Biochemist: The target is a bacterial mRNA interferase, and the binder is an antibody Fv.

Target sequence: MELNRGDIVIVNLYPKKGDEVGKIRPAVIISGNDENSILDTVILLPFSTDLLDDMFPYRLRIEKRDNLKENSDILINQIRTLSKTRIKEKIAKLSNEEYDLVIQALCKNFQ

Starting design: VH: QVQLVQSGAEVKKPGSSVKVSCKASGYTFEYTSISWVRQAPGQGLEWIGGINTYTLRRNYNAKFQGRVTITVDKSTTTAYMELSSLRSEDTAVYFCARRNHERFLLGMDVWGQGTTVTVSS VL: DIQMTQSPSSLSASVGDRVTITCKASQSIRNELAWYQQKPGKAPKFLIYAASNLASGVPDRFSGSGSGTDFTLTISSLQPEDFATYFCQQLPRTPYTFGQGTKLEIK

Predicted complex (target, then binder):
């Protein structure tokens, strides 16, 4: 499966450890396409359907689209590196504008 | 010094519109939100809506949906609230407030001085 | 919408008294509650965030407690400048509703 930055995928986050987000849930790939094509891992951010308004830059609201069936928040502070074998399917994609907001939020949160 | 400075008092007739400005200074305007809250004479506080100053996404109290528009001009660091189809019960003091996102505080930590809007025939 | 109910609606007290004001949410808001003080003709002043953390410059005679649905603001020894109206507000979910207010008056 070809995986590109901004792809929204279904990912297996089991087993859950401590207070980490678990379950099978949507996530967005944020790692660049060169590393996505070469490495066995990707870097991603999980989604939540428990929506909290006006939480940027900690969350970014994404409306339902394609096979993403529910409005979701991208959890900017829940960054994960995972094996590609945990990715089940591609279901949607961020726009370029949405991807840029995610990267800006991620960088802001490390400042 | 961090401050929000609002436009002056308004006297309006029923059915007209009012647009209140809120000029922010002394802080980084991005990565915060501006909320609008009103207080009728002798009454409590009522949240009208707000805008994230970076994403420009708006959220409105359903009570005001369709009558309120909240905007931001990033170049002047100024937020605006426009309320249309005014009624006498819209007579109130209108406040802008910064919703602070730093350190997960998320409260309304800085308030404008208030703008009195009087709706009378 | 999340409803916020304050008790009491008004309260008379003397300088030096210990005062307790309560706020109840119609559903759990975890600790995402703020308290504000408002004097007549003035904008609200930010007192407490995340149920129990004092805002900058707030005297330590103010304290907040609670989580879930039940929250308390306490003033341990009233000063003349504390006679005001106090509001709670929930912050996780729009509309960001306020309690109806508690007016604290000099006895």
């Amino acid at each position: 499966m070809e995986l590109n930055r901004g792809d929204i995928v279904i990912v297996n986050l089991y087993p859950k450890k401590g207070d980490e987000v678990g379950k099978i849930r949507p996530a967005v790939i944020i790692s660049g396409n060169d590393e996505n094509s070469i490495l066995d891992t990707v870097i991603l951010l999980p989604f939540s359907t428990d929506l909290l308004d006006d939480m940027f830059p900690y969350r970014l609201r994404i409306e339902k689209r394609d096979n993403l069936k529910e409005n979701s928040d991208i959890l900017i502070n829940q960054i994960r590196t995972l094996s590609k074998t945990r990715i089940k399917e591609k279901i949607a994609k961020l726009s370029n504008e949405e991807y840029d907001l995610v990267i800006q939020a991620l960088c802001k949160n490390f400042q | 010094q961090v401050q929000l400075v609002q436009s002056g008092a308004e006297v309006k007739k029923p059915g007209s519109s009012v647009k209140v400005s809120c000029k922010a200074s002394g802080y980084t305007f991005e990565y915060t939100s501006i909320s609008w809250v009103r207080q009728a004479p002798g009454q409590g506080l009522e949240w009208i809506g707000g805008i994230n100053t970076y994403t420009l996404r708006r959220n409105y109290n359903a009570k005001f949906q369709g009558r309120v528009t909240i905007t931001v001009d990033k170049s002047t660091t100024t937020a605006y609230m426009e309320l249309s189809s005014l009624r006498s019960e819209d007579t109130a003091v209108y406040f802008c407030a910064r919703r602070n996102h730093e350190r997960f505080l998320l409260g309304m930590d800085v308030w404008g001085q208030g703008t009195t809007v009087t709706v009378s025939s | 919408d999340i409803q916020m109910t304050q008790s009491p609606s008004s309260l008379s007290a003397s300088v030096g008294d210990r005062v307790t004001i309560t706020c109840k949410a119609s559903q759990s808001i975890r600790n995402e509650l703020a308290w504000y003080q408002q004097k007549p003709g003035k904008a609200p002043k930010f007192l407490i965030y995340a149920a129990s953390n004092l805002a900058s410059g707030v005297p330590d005679r103010f304290s907040g407690s609670g989580s879930g649905t039940d929250f308390t603001l306490t003033i341990s020894s009233l000063q003349p400048e504390d006679f005001a109206t106090y509001f709670c507000q929930q912050l996780p979910r729009t509309p960001y509703t306020f309690g109806q207010g508690t007016k604290l008056e000099i006895k």

Where does the antibody sit?

Structural biologist: Over the target's loop from Asp50 to Tyr58, reaching a neighbouring strand and helix. Every structure and outcome here is computed rather than measured. Numbering runs sequentially along each chain; binder residues carry VH or VL, and the rest are the target's.

Biochemist: Does VH His101Trp with VH Leu106Tyr weaken or strengthen the association?

Structural biologist: Weakens it, in the prediction. In CDR-H3, tryptophan meets Pro57 but gives up histidine's packing on Asp54 and hydrogen bond to the Phe56 backbone. Tyrosine loses leucine's contact with Met55. New VL backbone bonds to Asp53 apparently don't compensate.

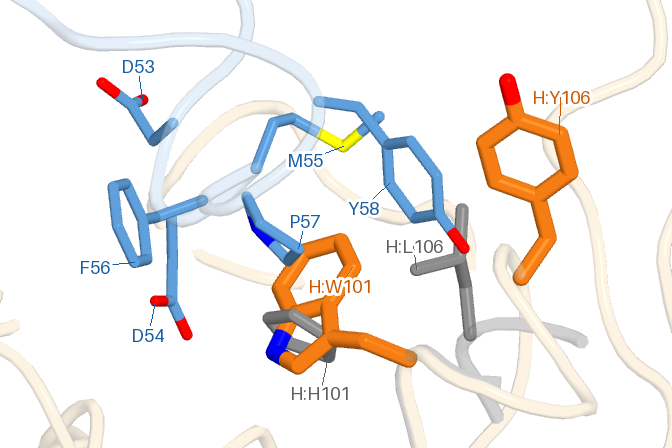
VH His101Trp and VH Leu106Tyr beside Asp53 through Tyr58, with old side chains gray, new ones orange and target residues blue. These views use one predicted model apiece and draw its polar contacts as dashes; a bond that most other predictions lack is treated as absent in the text.

Biochemist: Would VH Asn52Gln with VL Pro92Val tighten or loosen the grip?

Structural biologist: Loosen it greatly, by prediction. The CDR-H2 asparagine hydrogen-bonds to Asp54, while the CDR-L3 proline grazes Leu52 and Asp53. The variant can't be placed reliably, so its contacts are unknown.

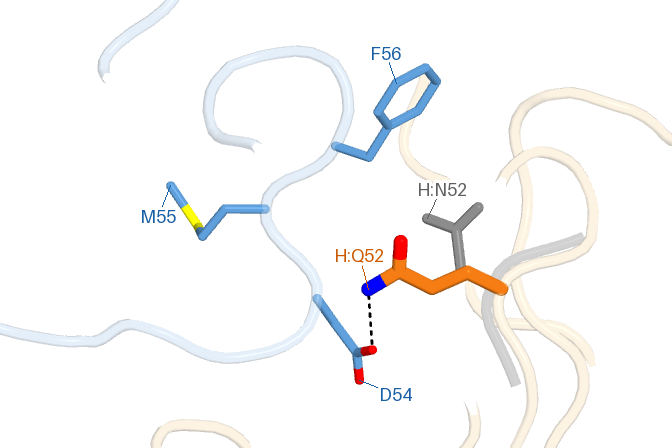
VH Asn52Gln near target Asp54, Met55 and Phe56.

Biochemist: Explain what VH His101Asp does to binding.

Structural biologist: It sharply impairs predicted binding. The new arrangement is uncertain, but an acid replacing the histidine against Asp54 plausibly brings charge repulsion.

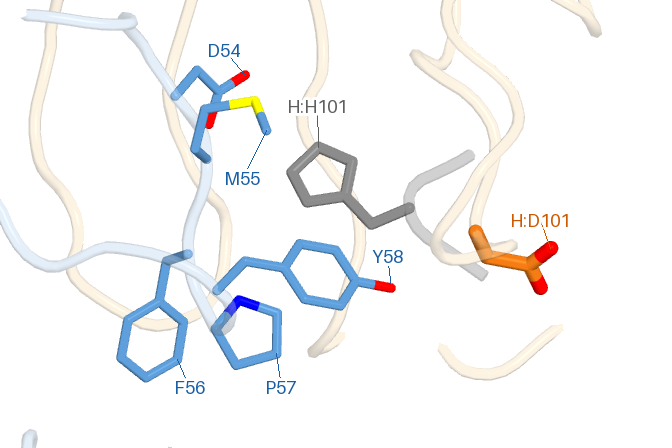
VH His101Asp beside target Asp54 through Tyr58.

Biochemist: Before I order VH Tyr54Glu with VH Asn59Glu, does the pair hurt?

Structural biologist: Yes, predicted binding suffers. In CDR-H2, the tyrosine lies against Phe56 and Leu101 and hydrogen-bonds to Gln104; the asparagine touches Asp53. No dependable structure emerges, but glutamates probably suit neither a hydrophobic patch nor an acidic neighbour.

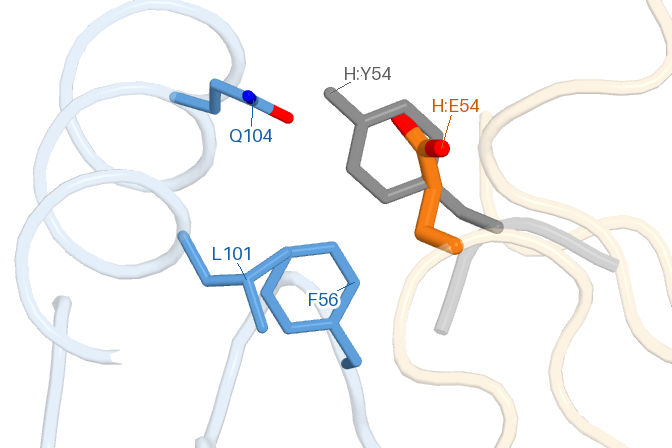
VH Tyr54Glu with target Phe56, Leu101 and Gln104.

Biochemist: If built, would VH Tyr31Glu with VH Tyr54Gly beat the working design?

Structural biologist: Probably not; it's predicted to fall far short. The CDR-H1 tyrosine rests on Phe56 and Lys108, so this step removes two rings from around Phe56. Lost packing is a possible cause, though the new geometry is unresolved.

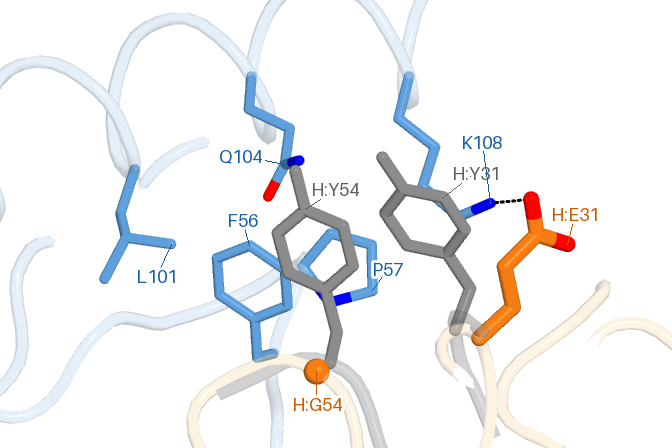
VH Tyr31Glu and VH Tyr54Gly around target Phe56, Gln104 and Lys108.

Biochemist: Does VH Asn52Phe with VH Arg103Ile weaken or strengthen the association?

Structural biologist: Weakens it severely, in the prediction, leaving no trustworthy placement. Phenylalanine cannot supply asparagine's hydrogen bond to Asp54. The CDR-H3 arginine only brushes Tyr58, but neither change is isolated.

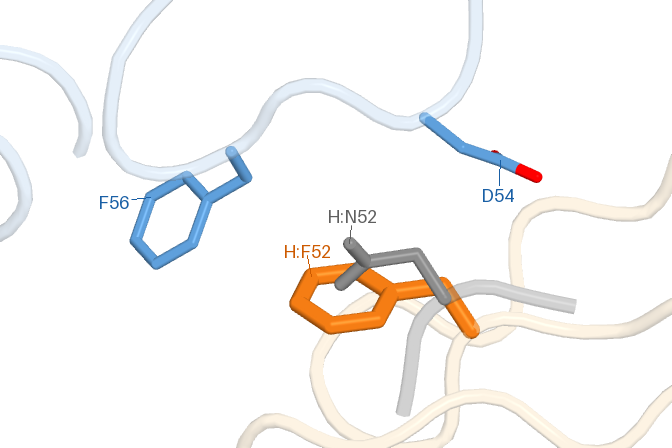
VH Asn52Phe beside target Asp54 and Phe56.

Biochemist: Would VH Asn52Gln alone tighten or loosen the grip?

Structural biologist: Loosen it, as modelled. Glutamine touches Asp54 but loses the hydrogen bond, suggesting that asparagine's exact geometry matters. The earlier pairing fares worse still, so VL Pro92Val probably adds harm there.

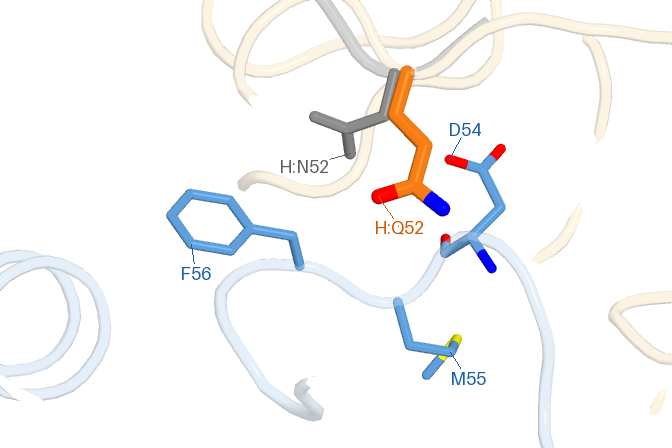
VH Asn52Gln with target Asp54, Met55 and Phe56.

Biochemist: Explain what VH Phe104Leu does.

Structural biologist: It leaves predicted binding about unchanged. This CDR-H3 residue still leans on Tyr58, and its backbone adds a hydrogen bond there, so the ring seems dispensable. The start remains the working design.

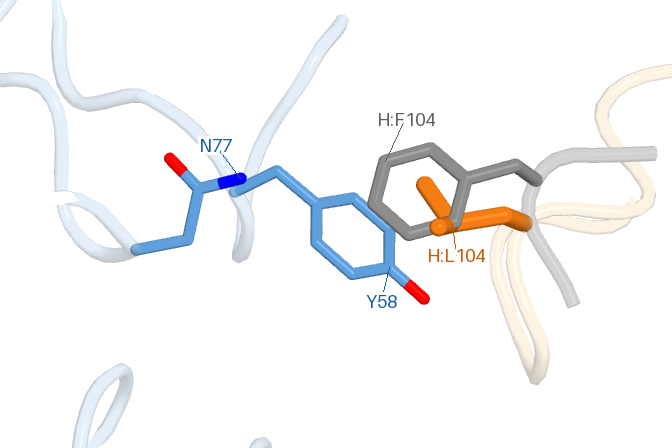
VH Phe104Leu near target Tyr58 and Asn77.

Biochemist: Before VH Tyr54Val goes on the order sheet, does it hurt?

Structural biologist: No, it's predicted to help, and it enters the working design. Valine keeps the Phe56 contact and releases Leu101 and Gln104, while VH Tyr31 picks up a hydrogen bond to Gln104. VH His101 switches a bond from the Phe56 backbone to that of Asp54. A compact hydrophobic side chain may let its neighbours settle better.

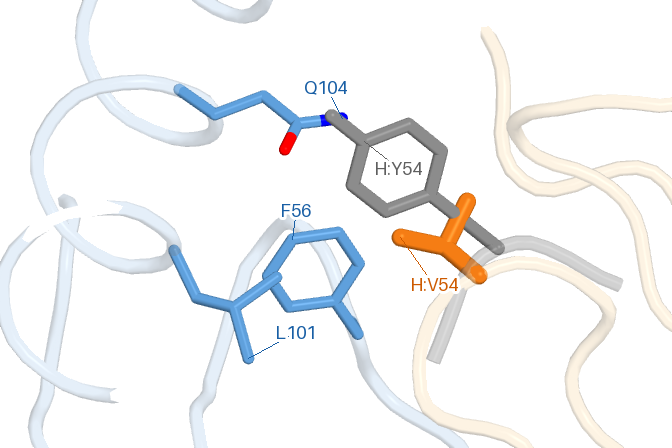
VH Tyr54Val with target Phe56, Leu101 and Gln104.

Biochemist: If built, would VH Tyr31Glu beat that design?

Structural biologist: Probably not; they're predicted to be even, so tyrosine stays. Glutamate trades the Gln104 bond and broad packing, including Phe56 and Pro57, for a salt bridge to Lys108, apparently a fair exchange.

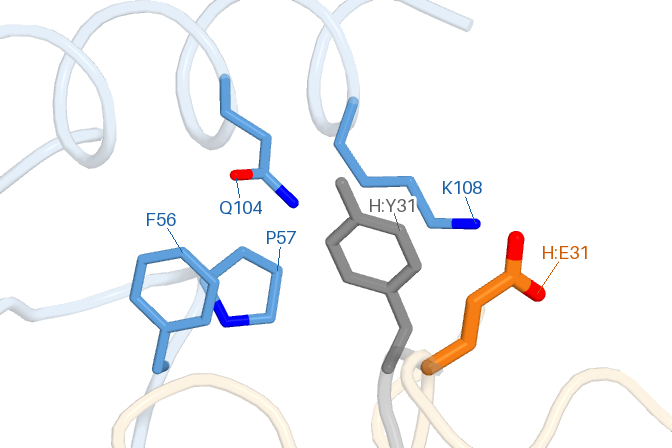
VH Tyr31Glu among target Phe56, Pro57, Gln104 and Lys108.

Biochemist: Does VH Ser33His with VH Thr55Tyr weaken or strengthen the association?

Structural biologist: Weakens it greatly, by prediction. The CDR-H1 serine hydrogen-bonds to Asp54, and the CDR-H2 threonine touches Phe56. Larger residues may crowd the loop, but there's no reliable structure to show it.

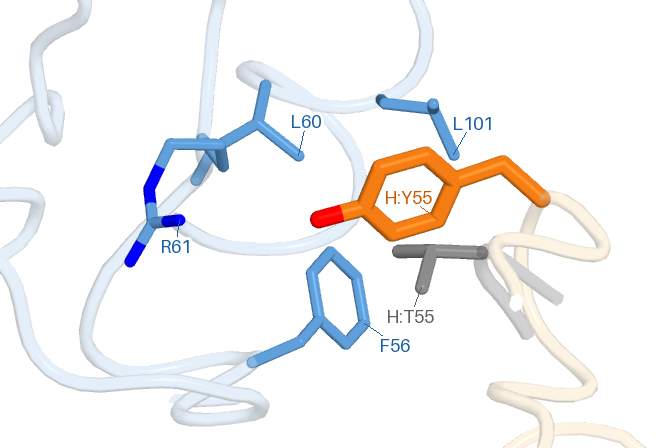
VH Thr55Tyr near target Phe56, Leu60, Arg61 and Leu101.

Biochemist: Would VH Arg99Lys with VH Glu102Arg tighten or loosen the grip?

Structural biologist: Neither, the prediction suggests, so these CDR-H3 changes aren't kept. Lysine preserves the salt bridge and the bond to the backbone of Asp54. The new arginine forfeits glutamate's bridge to Lys108 and merely skims Tyr58, while VH His101 regains its Phe56 bond.

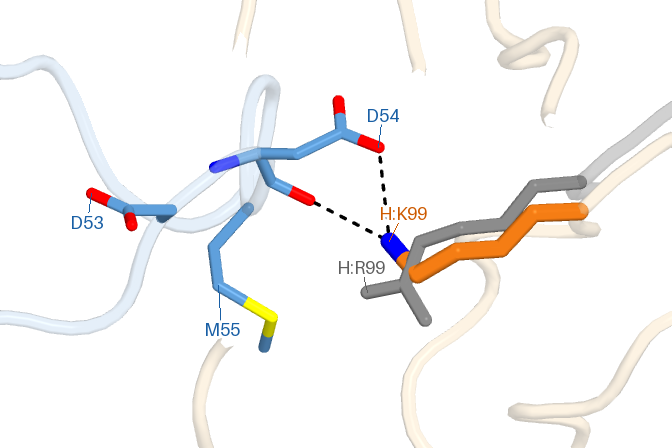
VH Arg99Lys beside target Asp53, Asp54 and Met55.

Biochemist: Explain what VH Phe104Tyr does.

Structural biologist: It leaves expected binding much the same. Both rings pack against Tyr58 with the same backbone bond, and the hydroxyl finds no target partner. Phenylalanine stays.

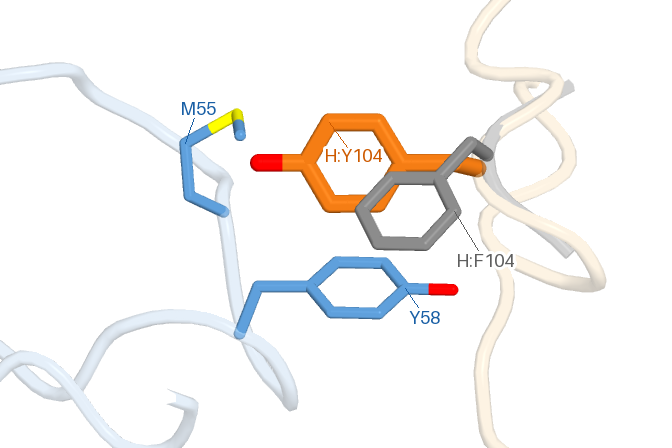
VH Phe104Tyr with target Met55 and Tyr58.

Biochemist: Before I order VH Phe29Ser with VL Tyr96Phe, does the pair hurt?

Structural biologist: No, it helps predicted binding, and both carry forward. In CDR-L3, phenylalanine replaces tyrosine's bond to the Asp53 backbone with packing, while the backbones of VL Pro92 and VL Thr94 gain bonds to Asp53. That loop may seat better, although VH His101 loses its bond to the Asp54 backbone. VH position 29, in CDR-H1, has no lasting target contact either way, yet could contribute.

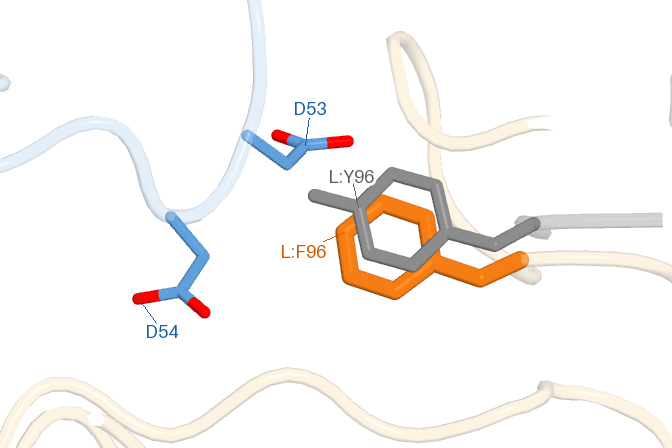
VL Tyr96Phe beside target Asp53 and Asp54.

Biochemist: If built, would VH Val54Leu with VL Phe96Ile beat the working design?

Structural biologist: Probably not; it's predicted to fall far short. Leucine still meets Phe56, but isoleucine loses touch with Asp53, and both recently gained backbone bonds disappear. That suggests the missing ring matters, without clearing leucine.

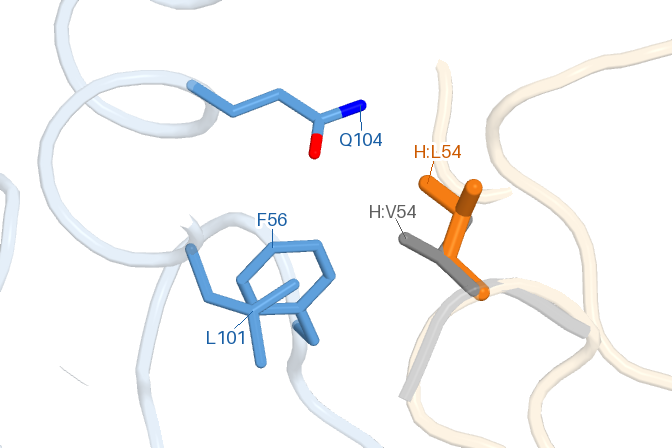
VH Val54Leu with target Phe56, Leu101 and Gln104.

Biochemist: Does VH Tyr31His with VH Asn52Asp weaken or strengthen the association?

Structural biologist: Weakens it, as modelled. Histidine retains Phe56 but loses Pro57, Gln104 and Lys108. Aspartate drops asparagine's bonds to Asp54 and the Phe56 backbone, and puts a presumably repulsive charge beside Asp54.

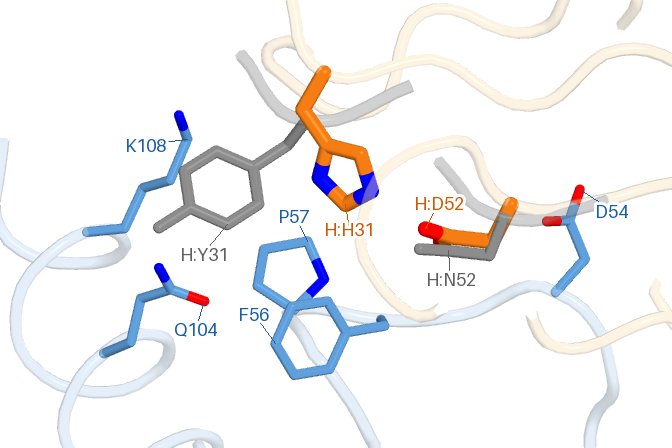
VH Tyr31His and VH Asn52Asp near target Asp54, Phe56 and Gln104.

Biochemist: Would VH Leu105Ile with VL Glu32Tyr tighten or loosen the grip?

Structural biologist: Tighten it, by prediction, and both are kept. The CDR-L1 tyrosine packs against Met55, where glutamate makes no stable contact; VH position 105, in CDR-H3, makes none before or after. VH Arg99 gains packing on Asp54, though VL Arg93 leaves Leu52 and VL Arg30 nears the like-charged Arg59. Covering hydrophobic Met55 plausibly helps, but the changes aren't separated.

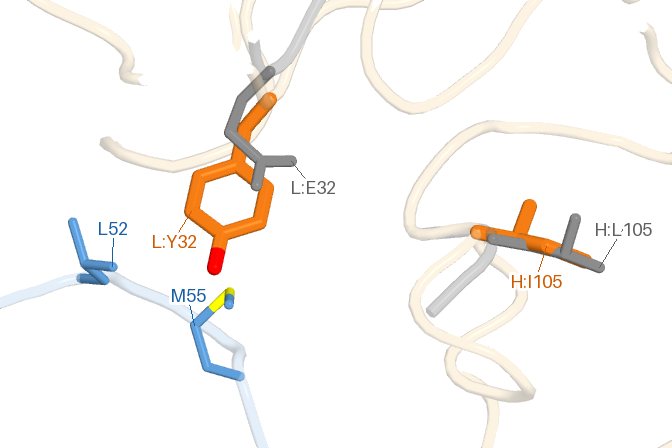
VL Glu32Tyr and VH Leu105Ile with target Leu52 and Met55.

Biochemist: Which design ranks highest overall?

Structural biologist: The one carrying VH Phe29Ser, VH Tyr54Val, VH Leu105Ile, VL Glu32Tyr and VL Tyr96Phe. Its predicted binding is far better than the start's, with a confidently modelled interface.

Final design: VH: QVQLVQSGAEVKKPGSSVKVSCKASGYTSEYTSISWVRQAPGQGLEWIGGINTVTLRRNYNAKFQGRVTITVDKSTTTAYMELSSLRSEDTAVYFCARRNHERFILGMDVWGQGTTVTVSS VL: DIQMTQSPSSLSASVGDRVTITCKASQSIRNYLAWYQQKPGKAPKFLIYAASNLASGVPDRFSGSGSGTDFTLTISSLQPEDFATYFCQQLPRTPFTFGQGTKLEIK

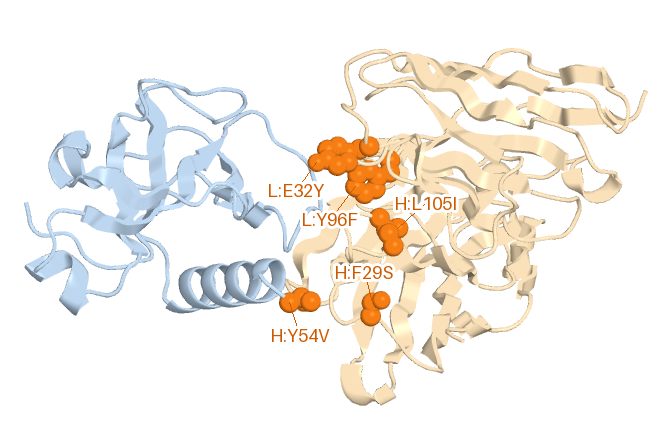
The final complex, target pale blue and binder pale orange, with side chains that differ from the start as orange spheres.

Biochemist: So what does this target want from a binder?

Structural biologist: The predictions favor precise polar partners for Asp54: VH Ser33, VH Asn52, VH His101 and a positive charge at VH 99. Asp53 takes hydrogen bonds from VL Pro92 and VL Thr94, with phenylalanine alongside at VL 96, and Asp50 pairs with VL Arg30 and VL Arg93.

They also favor covering the loop's hydrophobic residues: Phe56 with compact VH Val54, Met55 with VH Leu106 and VL Tyr32, and Tyr58 with phenylalanine, tyrosine or leucine at VH 104. VH 31 can reach the helix through either tyrosine packing or a glutamate salt bridge.

They argue against acids or bulkier side chains beside Asp54, and against combinations that strip the packing from Phe56 or remove the ring next to Asp53.